# Minibinder design against a DUF4189 domain-containing protein

Target sequence (a Pseudomonadota protein, possibly one domain of it): MIKKSFVFTALVFATCLVPPPATAEEETGLAAIHDQRREGNRICMSSHFHYGSSSGHKTRKEAEIAAIRDWAGFTAWEYGLPWGSYRLAASKSMNCSQSGATWGCQVEARPCKPITRKKG

Starting design, a 65-residue minibinder: NKEESRRAMENFGRSLRKDPGFLKQLRELAREEGLTLEEALEEYLSNAFYTPEEVEIIKKYVFGQ

Modelled complex:
Amino acid sequence: MIKKSFVFTALVFATCLVPPPATAEEETGLAAIHDQRREGNRICMSSHFHYGSSSGHKTRKEAEIAAIRDWAGFTAWEYGLPWGSYRLAASKSMNCSQSGATWGCQVEARPCKPITRKKG
Amino acid sequence: NKEESRRAMENFGRSLRKDPGFLKQLRELAREEGLTLEEALEEYLSNAFYTPEEVEIIKKYVFGQ
């Protein structure tokens, strides 16, 4: 018969941390805080969306492109360049409206990055 | 207007060139894709819907033309 109560040992991992590298070699670890899953030949944020917006454009098409660029720049800045591809993004949604003579758009999409190497 | 658009692309290229985090990520993208740095920048910009003309302007200012 098991007789002794549970013994819980608190392990102290007081590692003497060397200061982290001062370089930006780690890029952005912000992508790792979100759940990711494989979707075909891509790794995608499973439920996290990024957004882009535009306003004051003479045509709807210009407003759409500007919103896409805003999305891509923000996504690349926050998560790293591999994530900033709107072409690879998932769950894309674009909504545009006209205010007087100018257009604005809002875009949302889940960031994705490629898995497959160029050769292959 | 075209001159304003061109200046915007030039300024964008200059800002990217001065961003060591961007340049480091660009090297990582190039390595992961088996591309040159120029090709990696072209791919990113194309995937963000920049035109070939805009891409050439940005490349000029990122790579120190």

The site was a largely helical stretch of the target from Ile68 to Arg87, with Pro114 and Thr116 nearby. Its nonpolar middle, around Ala76, Leu81 and Pro82, was flanked by Arg69 and Arg87. Every structure here is a model, and each verdict on binding came from calculation rather than experiment.

At the start, the binder's helix 2 laid Phe22, Gln25 and Leu26 against target Leu81, and Leu29 against Pro82. From helix 3, Tyr44 reached the same patch while Asn47 met target residues 85 to 87. Binder Phe49 rested on Ile68 and Tyr86, Tyr50 lay against Arg69, and Glu54 formed a salt bridge with that arginine.

Each round mutated the best design so far, called the reference, and was compared with it. Mutations always refer to the binder.

## The Arg87 edge and the Leu81 patch

Round 1 introduced S15A+N47G and gave a predicted loss. Binder Ser15, in helix 1, had no stable target contact. Asn47 had hydrogen-bonded to target Ser85 and Arg87 and paired its backbone with Tyr86 and Arg87. The variant could not be placed reliably on the target. Losing the asparagine side chain may have mattered, but the two mutations were not separated.

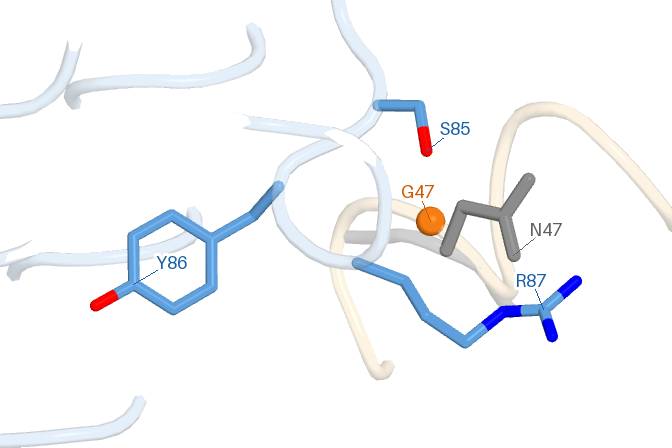
N47G overlaid on the earlier pose near target Ser85, Tyr86 and Arg87, with the old side chain in gray, the new in orange and target residues in blue. In every panel, a dashed line is a polar contact in that particular model; some don't hold up in repeat predictions, and the text doesn't count them.

In round 2, Q25L was predicted to weaken binding. Binder Gln25 had lain against target Gly80 and Leu81 and hydrogen-bonded to the Leu81 backbone. Leucine cannot make that side-chain bond, which this design may have depended on, and no dependable binding mode emerged.

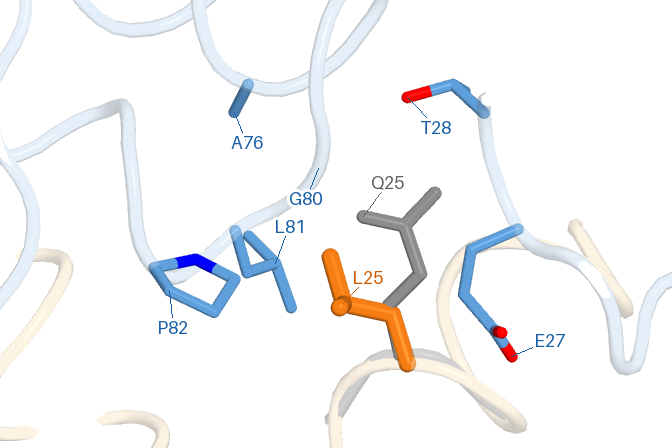
Q25L overlaid on the earlier pose beside target Gly80, Leu81 and Pro82.

E33Y, in round 3, left predicted binding about the same. Binder Glu33, in helix 2, had only grazed target Pro114, Thr116 and Lys118. The tyrosine settled against Pro82, Pro114 and Thr116 and hydrogen-bonded to the Pro114 backbone. Aromatic rings often sit well on prolines, yet these contacts brought no evident benefit, and the mutation was dropped.

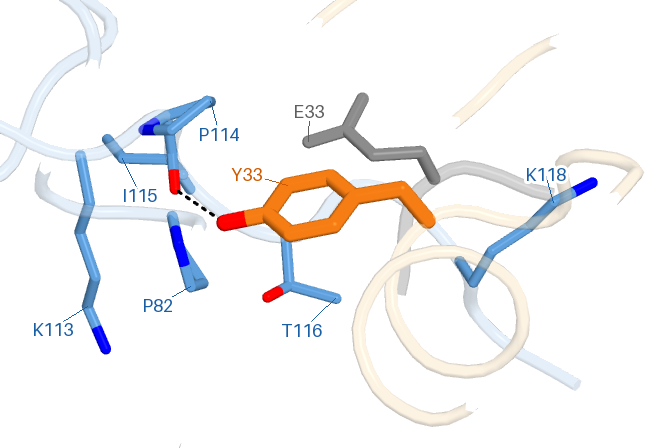
E33Y among target Pro82, Pro114, Thr116 and Lys118.

With F22Y in round 4, the modelled interaction got weaker. Binder Phe22 had rested on target Leu81, whereas the tyrosine variant had no well-defined position. The added hydroxyl may have been costly in nonpolar surroundings.

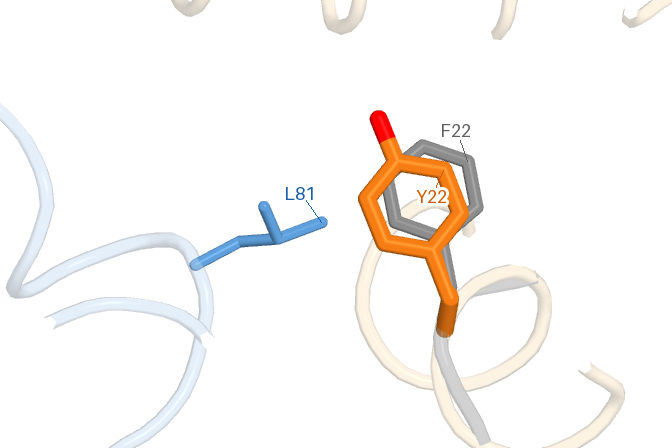
F22Y overlaid on the earlier pose next to target Leu81.

Round 5 combined Q25L+N47G, which underperformed in silico. The pair removed the side chains that had hydrogen-bonded to the target's Leu81 backbone and to Ser85 and Arg87, and the predicted complex was uncertain. Q25L had already given a loss alone, so this said little about glycine at binder position 47.

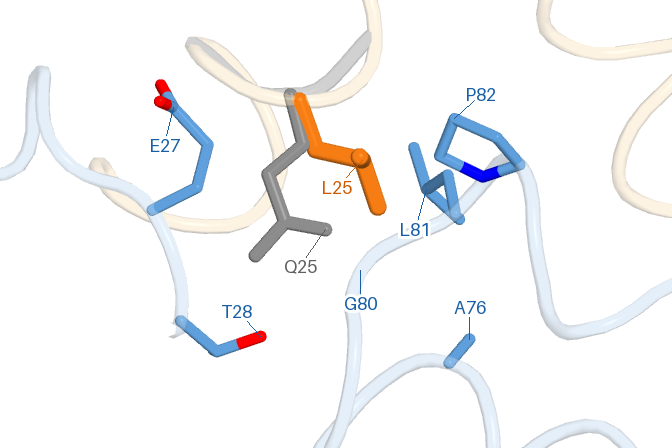
Q25L overlaid on the earlier pose, with target Ala76, Gly80, Leu81 and Pro82.

## The binder's loops and the Pro82 contact

Round 6 tested L35F, with little change in predicted binding. Neither leucine nor phenylalanine at this binder loop position kept a steady hold on the target. The pose shifted and binder Gln25 lost its contact with Gly80, apparently at little cost. The mutation was not kept.

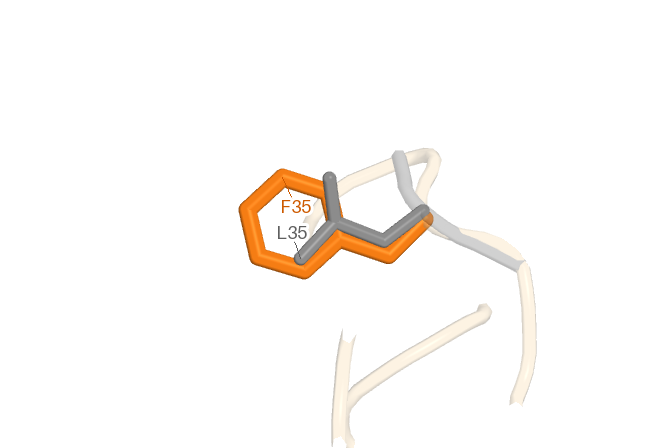
L35F, with the old binder overlaid on the new pose and no target residue near enough to draw.

F49G produced a predicted loss in round 7. Binder Phe49, in the loop after helix 3, had set its ring against target Ile68 and Tyr86 while its backbone hydrogen-bonded to Arg69. With glycine, the binder's placement became unreliable, plausibly because a nonpolar anchor was gone and the loop was more flexible.

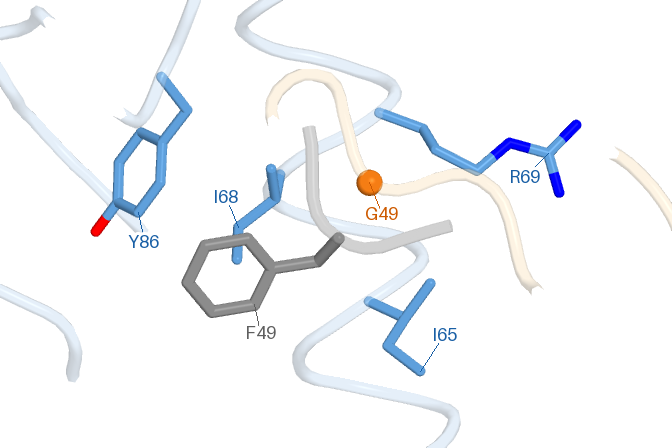
F49G with target Ile65, Ile68, Arg69 and Tyr86.

Round 8 brought L29H, and the modelled interaction was essentially unchanged. Binder Leu29 had sat against target Pro82, which the more polar histidine only brushed. The leucine contact therefore seemed to contribute little. The starting design remained the reference.

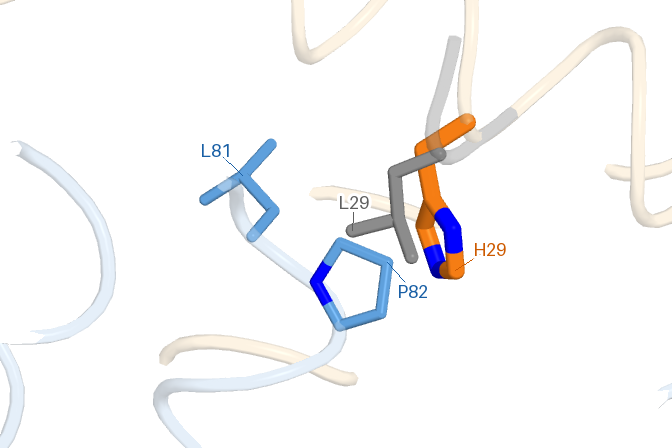
L29H beside target Leu81 and Pro82.

## Helix 3 and the surrounding positions

In round 9, Y44W+N47G gave a large predicted gain and became the reference. Binder Tyr44 had touched target Ala76, Leu81 and Gly84 and hydrogen-bonded to the Ala72 backbone. Tryptophan kept the Ala76 and Leu81 contacts and bonded to the Gly84 backbone instead. Gly47 gave up the asparagine's side-chain contacts but preserved the backbone pairing with Tyr86 and Arg87.

An indole offers both a broad nonpolar face and a hydrogen-bond donor, which may suit a hydrophobic patch bordered by exposed backbone. Glycine may have let the backbones fit more closely. Neither mutation was tested alone, so the gain belonged to the pair.

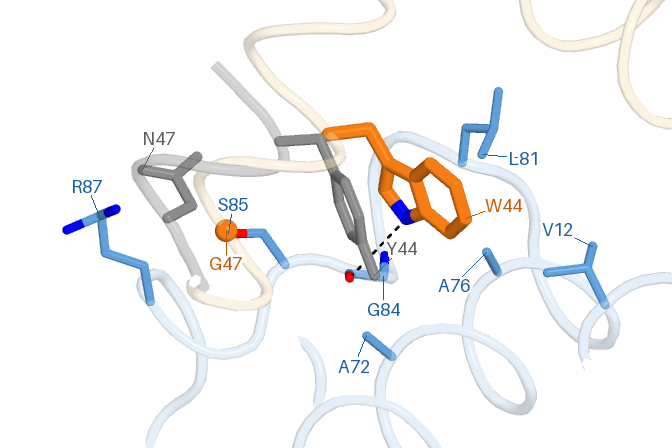
Y44W+N47G with target Ala72, Ala76, Leu81, Gly84, Ser85 and Arg87.

Round 10 applied E33Y to this reference, and it was predicted to weaken binding sharply. Binder Glu33 had been only lightly in touch with target Pro114, and the variant yielded no trustworthy complex. Since the same mutation was neutral in round 3, the altered interface may have been less able to accommodate a ring, though the contacts did not show why.

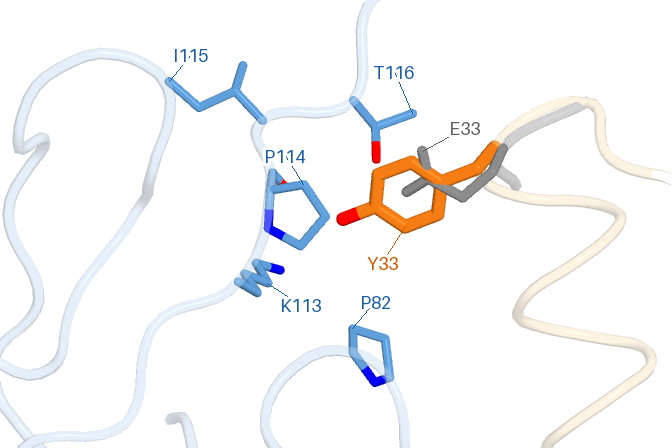
E33Y overlaid on the earlier pose near target Pro82, Pro114 and Thr116.

L26F, in round 11, underperformed by a wide margin in silico. Binder Leu26 had been in contact with target Leu81, and phenylalanine left the binding mode unresolved. With binder Phe22, Gln25 and Trp44 also gathered at that leucine, the larger ring may have lacked room.

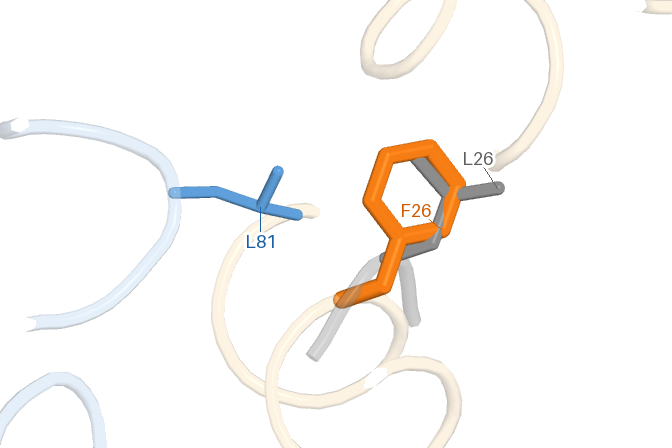
L26F next to target Leu81.

Round 12 paired F12A+E32Y, for a large predicted loss. Binder Phe12, in helix 1, had no lasting target contact, and Glu32, in helix 2, merely skimmed Thr116. The variant could not be positioned with confidence. Such sparse contacts did not explain the result, and either mutation could have been responsible.

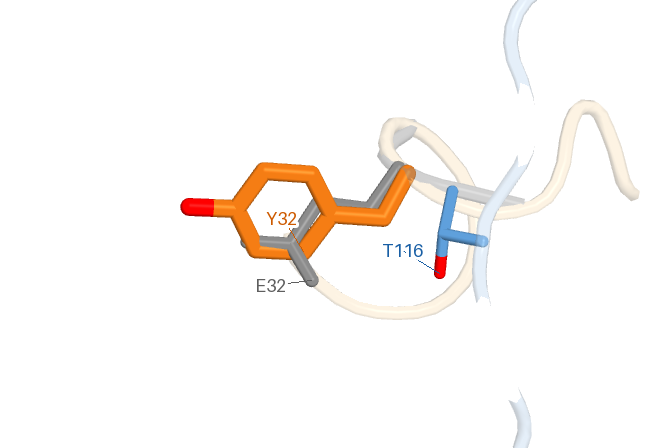
E32Y overlaid on the earlier pose near target Thr116.

S46R+G47N made the modelled interaction much weaker in round 13. Binder Ser46 had hydrogen-bonded to target Arg87, next to the backbone pairing at Gly47, and the variant had no reliable placement. The new arginine may have been repelled by Arg87, or the restored asparagine may have fitted poorly in a design carrying Trp44. This round could not distinguish the two.

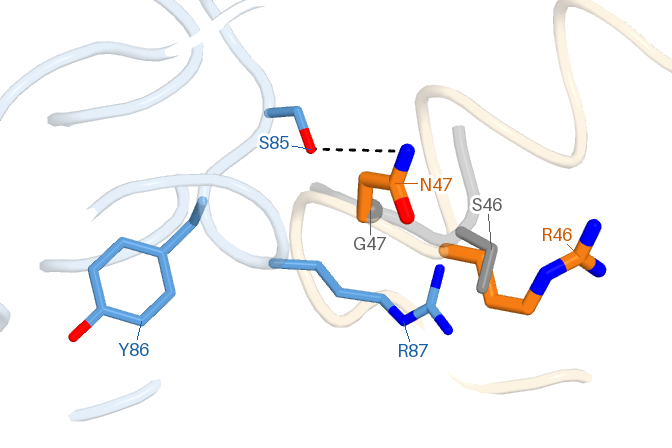
S46R+G47N beside target Ser85, Tyr86 and Arg87.

Round 14 applied F49G to the current reference and gave a large predicted loss. Binder Phe49 had still been resting on target Ile68 and Tyr86, with its backbone bonded to Arg69. Without the ring, the complex was again poorly defined. Seeing this in two backgrounds supported a role for Phe49 as an anchor.

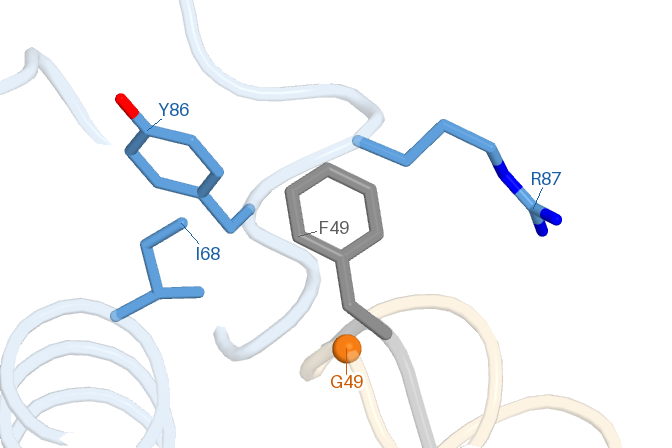
F49G with target Ile68, Tyr86 and Arg87.

## Helix 2 along the target surface

L29F, in round 15, was predicted to strengthen binding and was carried forward. Binder Leu29 had reached only target Pro82, whereas phenylalanine covered both Leu81 and Pro82. Binder Trp44 also gained contact with Gly84. Histidine had been neutral here in the starting design, so the benefit probably came from a larger, fully nonpolar side chain rather than from any ring.

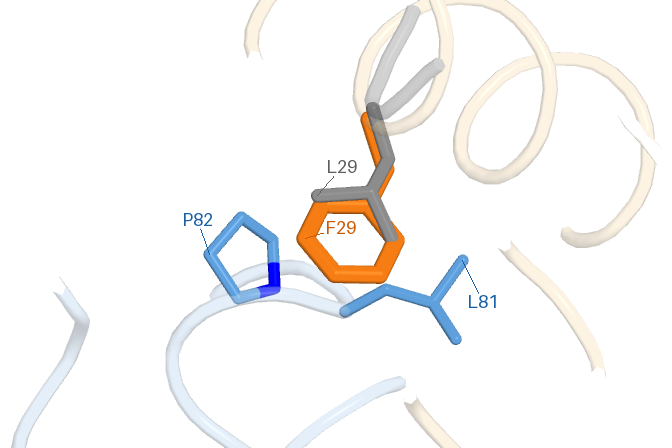
L29F with target Leu81 and Pro82.

In round 16, Q25L outperformed the reference in silico and replaced it. Binder position 25 gave up its hydrogen bond to the target's Leu81 backbone, stayed against Leu81 and newly reached Trp77. The same mutation had been a predicted loss in rounds 2 and 5. With Trp44, Gly47 and Phe29 all present, the binder was perhaps held well enough for extra nonpolar contact to outweigh the polar bond.

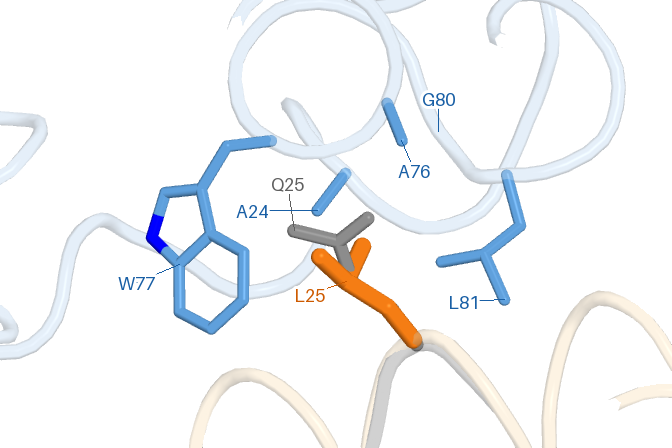
Q25L near target Ala76, Trp77, Gly80 and Leu81, with the old binder overlaid on the new pose.

Round 17 tested E28W+E33D, and the modelled interaction weakened greatly. Binder Glu28 had no consistent target contact, while Glu33 had by then formed a hydrogen bond with Thr116. The variant's position was uncertain. The shorter aspartate may have fallen short of Thr116, or the bulky tryptophan may have been hard to accommodate, but neither was tested separately.

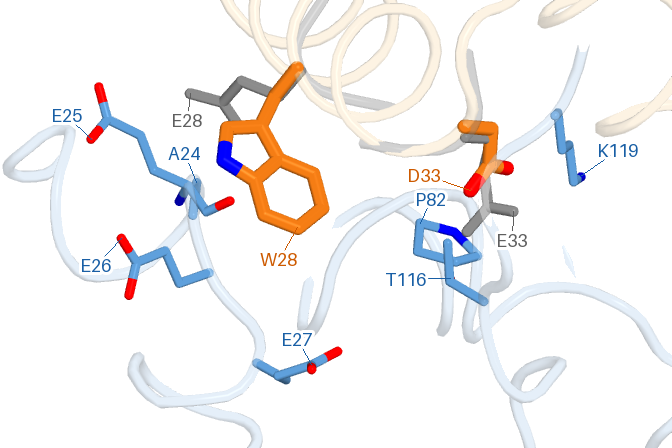
E28W+E33D overlaid on the earlier pose near target Glu25, Glu26, Glu27, Pro82, Thr116 and Lys119.

## Helix 1 and the Arg69 side

F12L led to a large predicted loss in round 18. Neither residue at binder position 12 touched the target consistently, so the contacts offered no explanation. Together with round 12, the result suggested that Phe12 might support the binder's own fold.

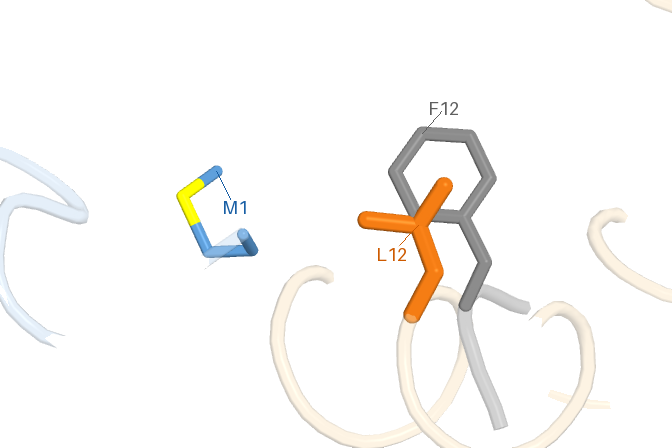
F12L with target Met1.

In round 19, Y50V strongly underperformed in silico. Binder Tyr50 had lain against target Arg69, and the valine variant found no convincing binding mode. An aromatic face can stack on an arginine and attract its positive charge, which a short, branched valine probably could not replace.

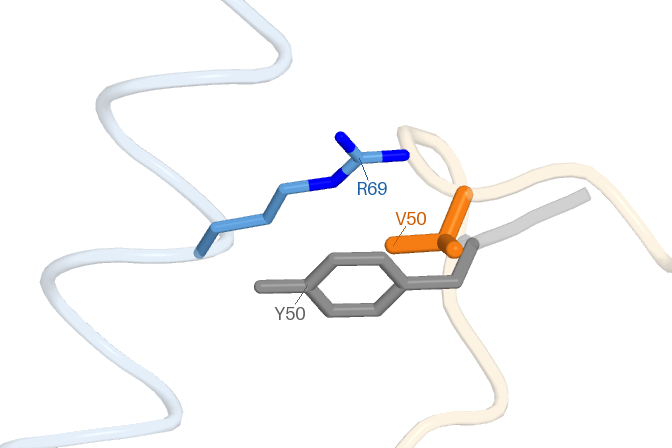
Y50V overlaid on the earlier pose beside target Arg69.

## The assembled interface

The best design was the reference from round 16, carrying Q25L+L29F+Y44W+N47G. It far outperformed the starting design in silico, and its interface was predicted with confidence.

Final sequence: NKEESRRAMENFGRSLRKDPGFLKLLREFAREEGLTLEEALEEWLSGAFYTPEEVEIIKKYVFGQ

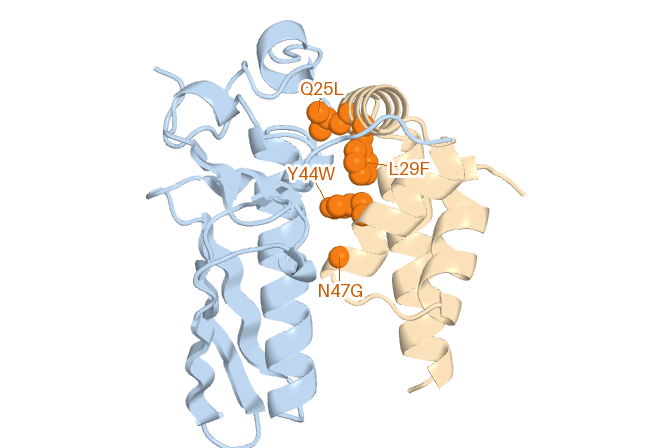
The final complex, with the target in pale blue, the binder in pale orange and side chains that differ from the start as orange spheres.

## What this target wants from a binder

The predictions favored a nonpolar cluster around target Leu81. Binder Phe22 and Leu25 covered Trp77 and Leu81, Phe29 spanned Leu81 and Pro82, and Trp44 lay on Ala76, Leu81 and Gly84 while hydrogen-bonding to the Gly84 backbone. Leu25 was favored only once the other retained mutations were in place.

Along target Tyr86 and Arg87, the models favored backbone pairing through binder Gly47, although glycine gave a gain only together with Trp44. They also favored aromatic side chains in the following loop, with Phe49 on Ile68, Tyr86 and Arg87, and Tyr50 on Arg69. That arginine was further held by the backbones of binder Ala48 and Phe49 and by a salt bridge from Glu54, which was never varied. At the rim, binder Glu33 hydrogen-bonded to Thr116, and no replacement tried there gave a predicted gain.

The predictions argued against shrinking binder positions 49 or 50, adding a hydroxyl at 22, putting phenylalanine at 26, or placing tyrosine at 33 once Trp44 and Gly47 were present. They also favored keeping Phe12 despite its lack of steady target contact. Arginine at 46 and bulky rings at 28 or 32 were suspect, though each was seen only alongside another mutation.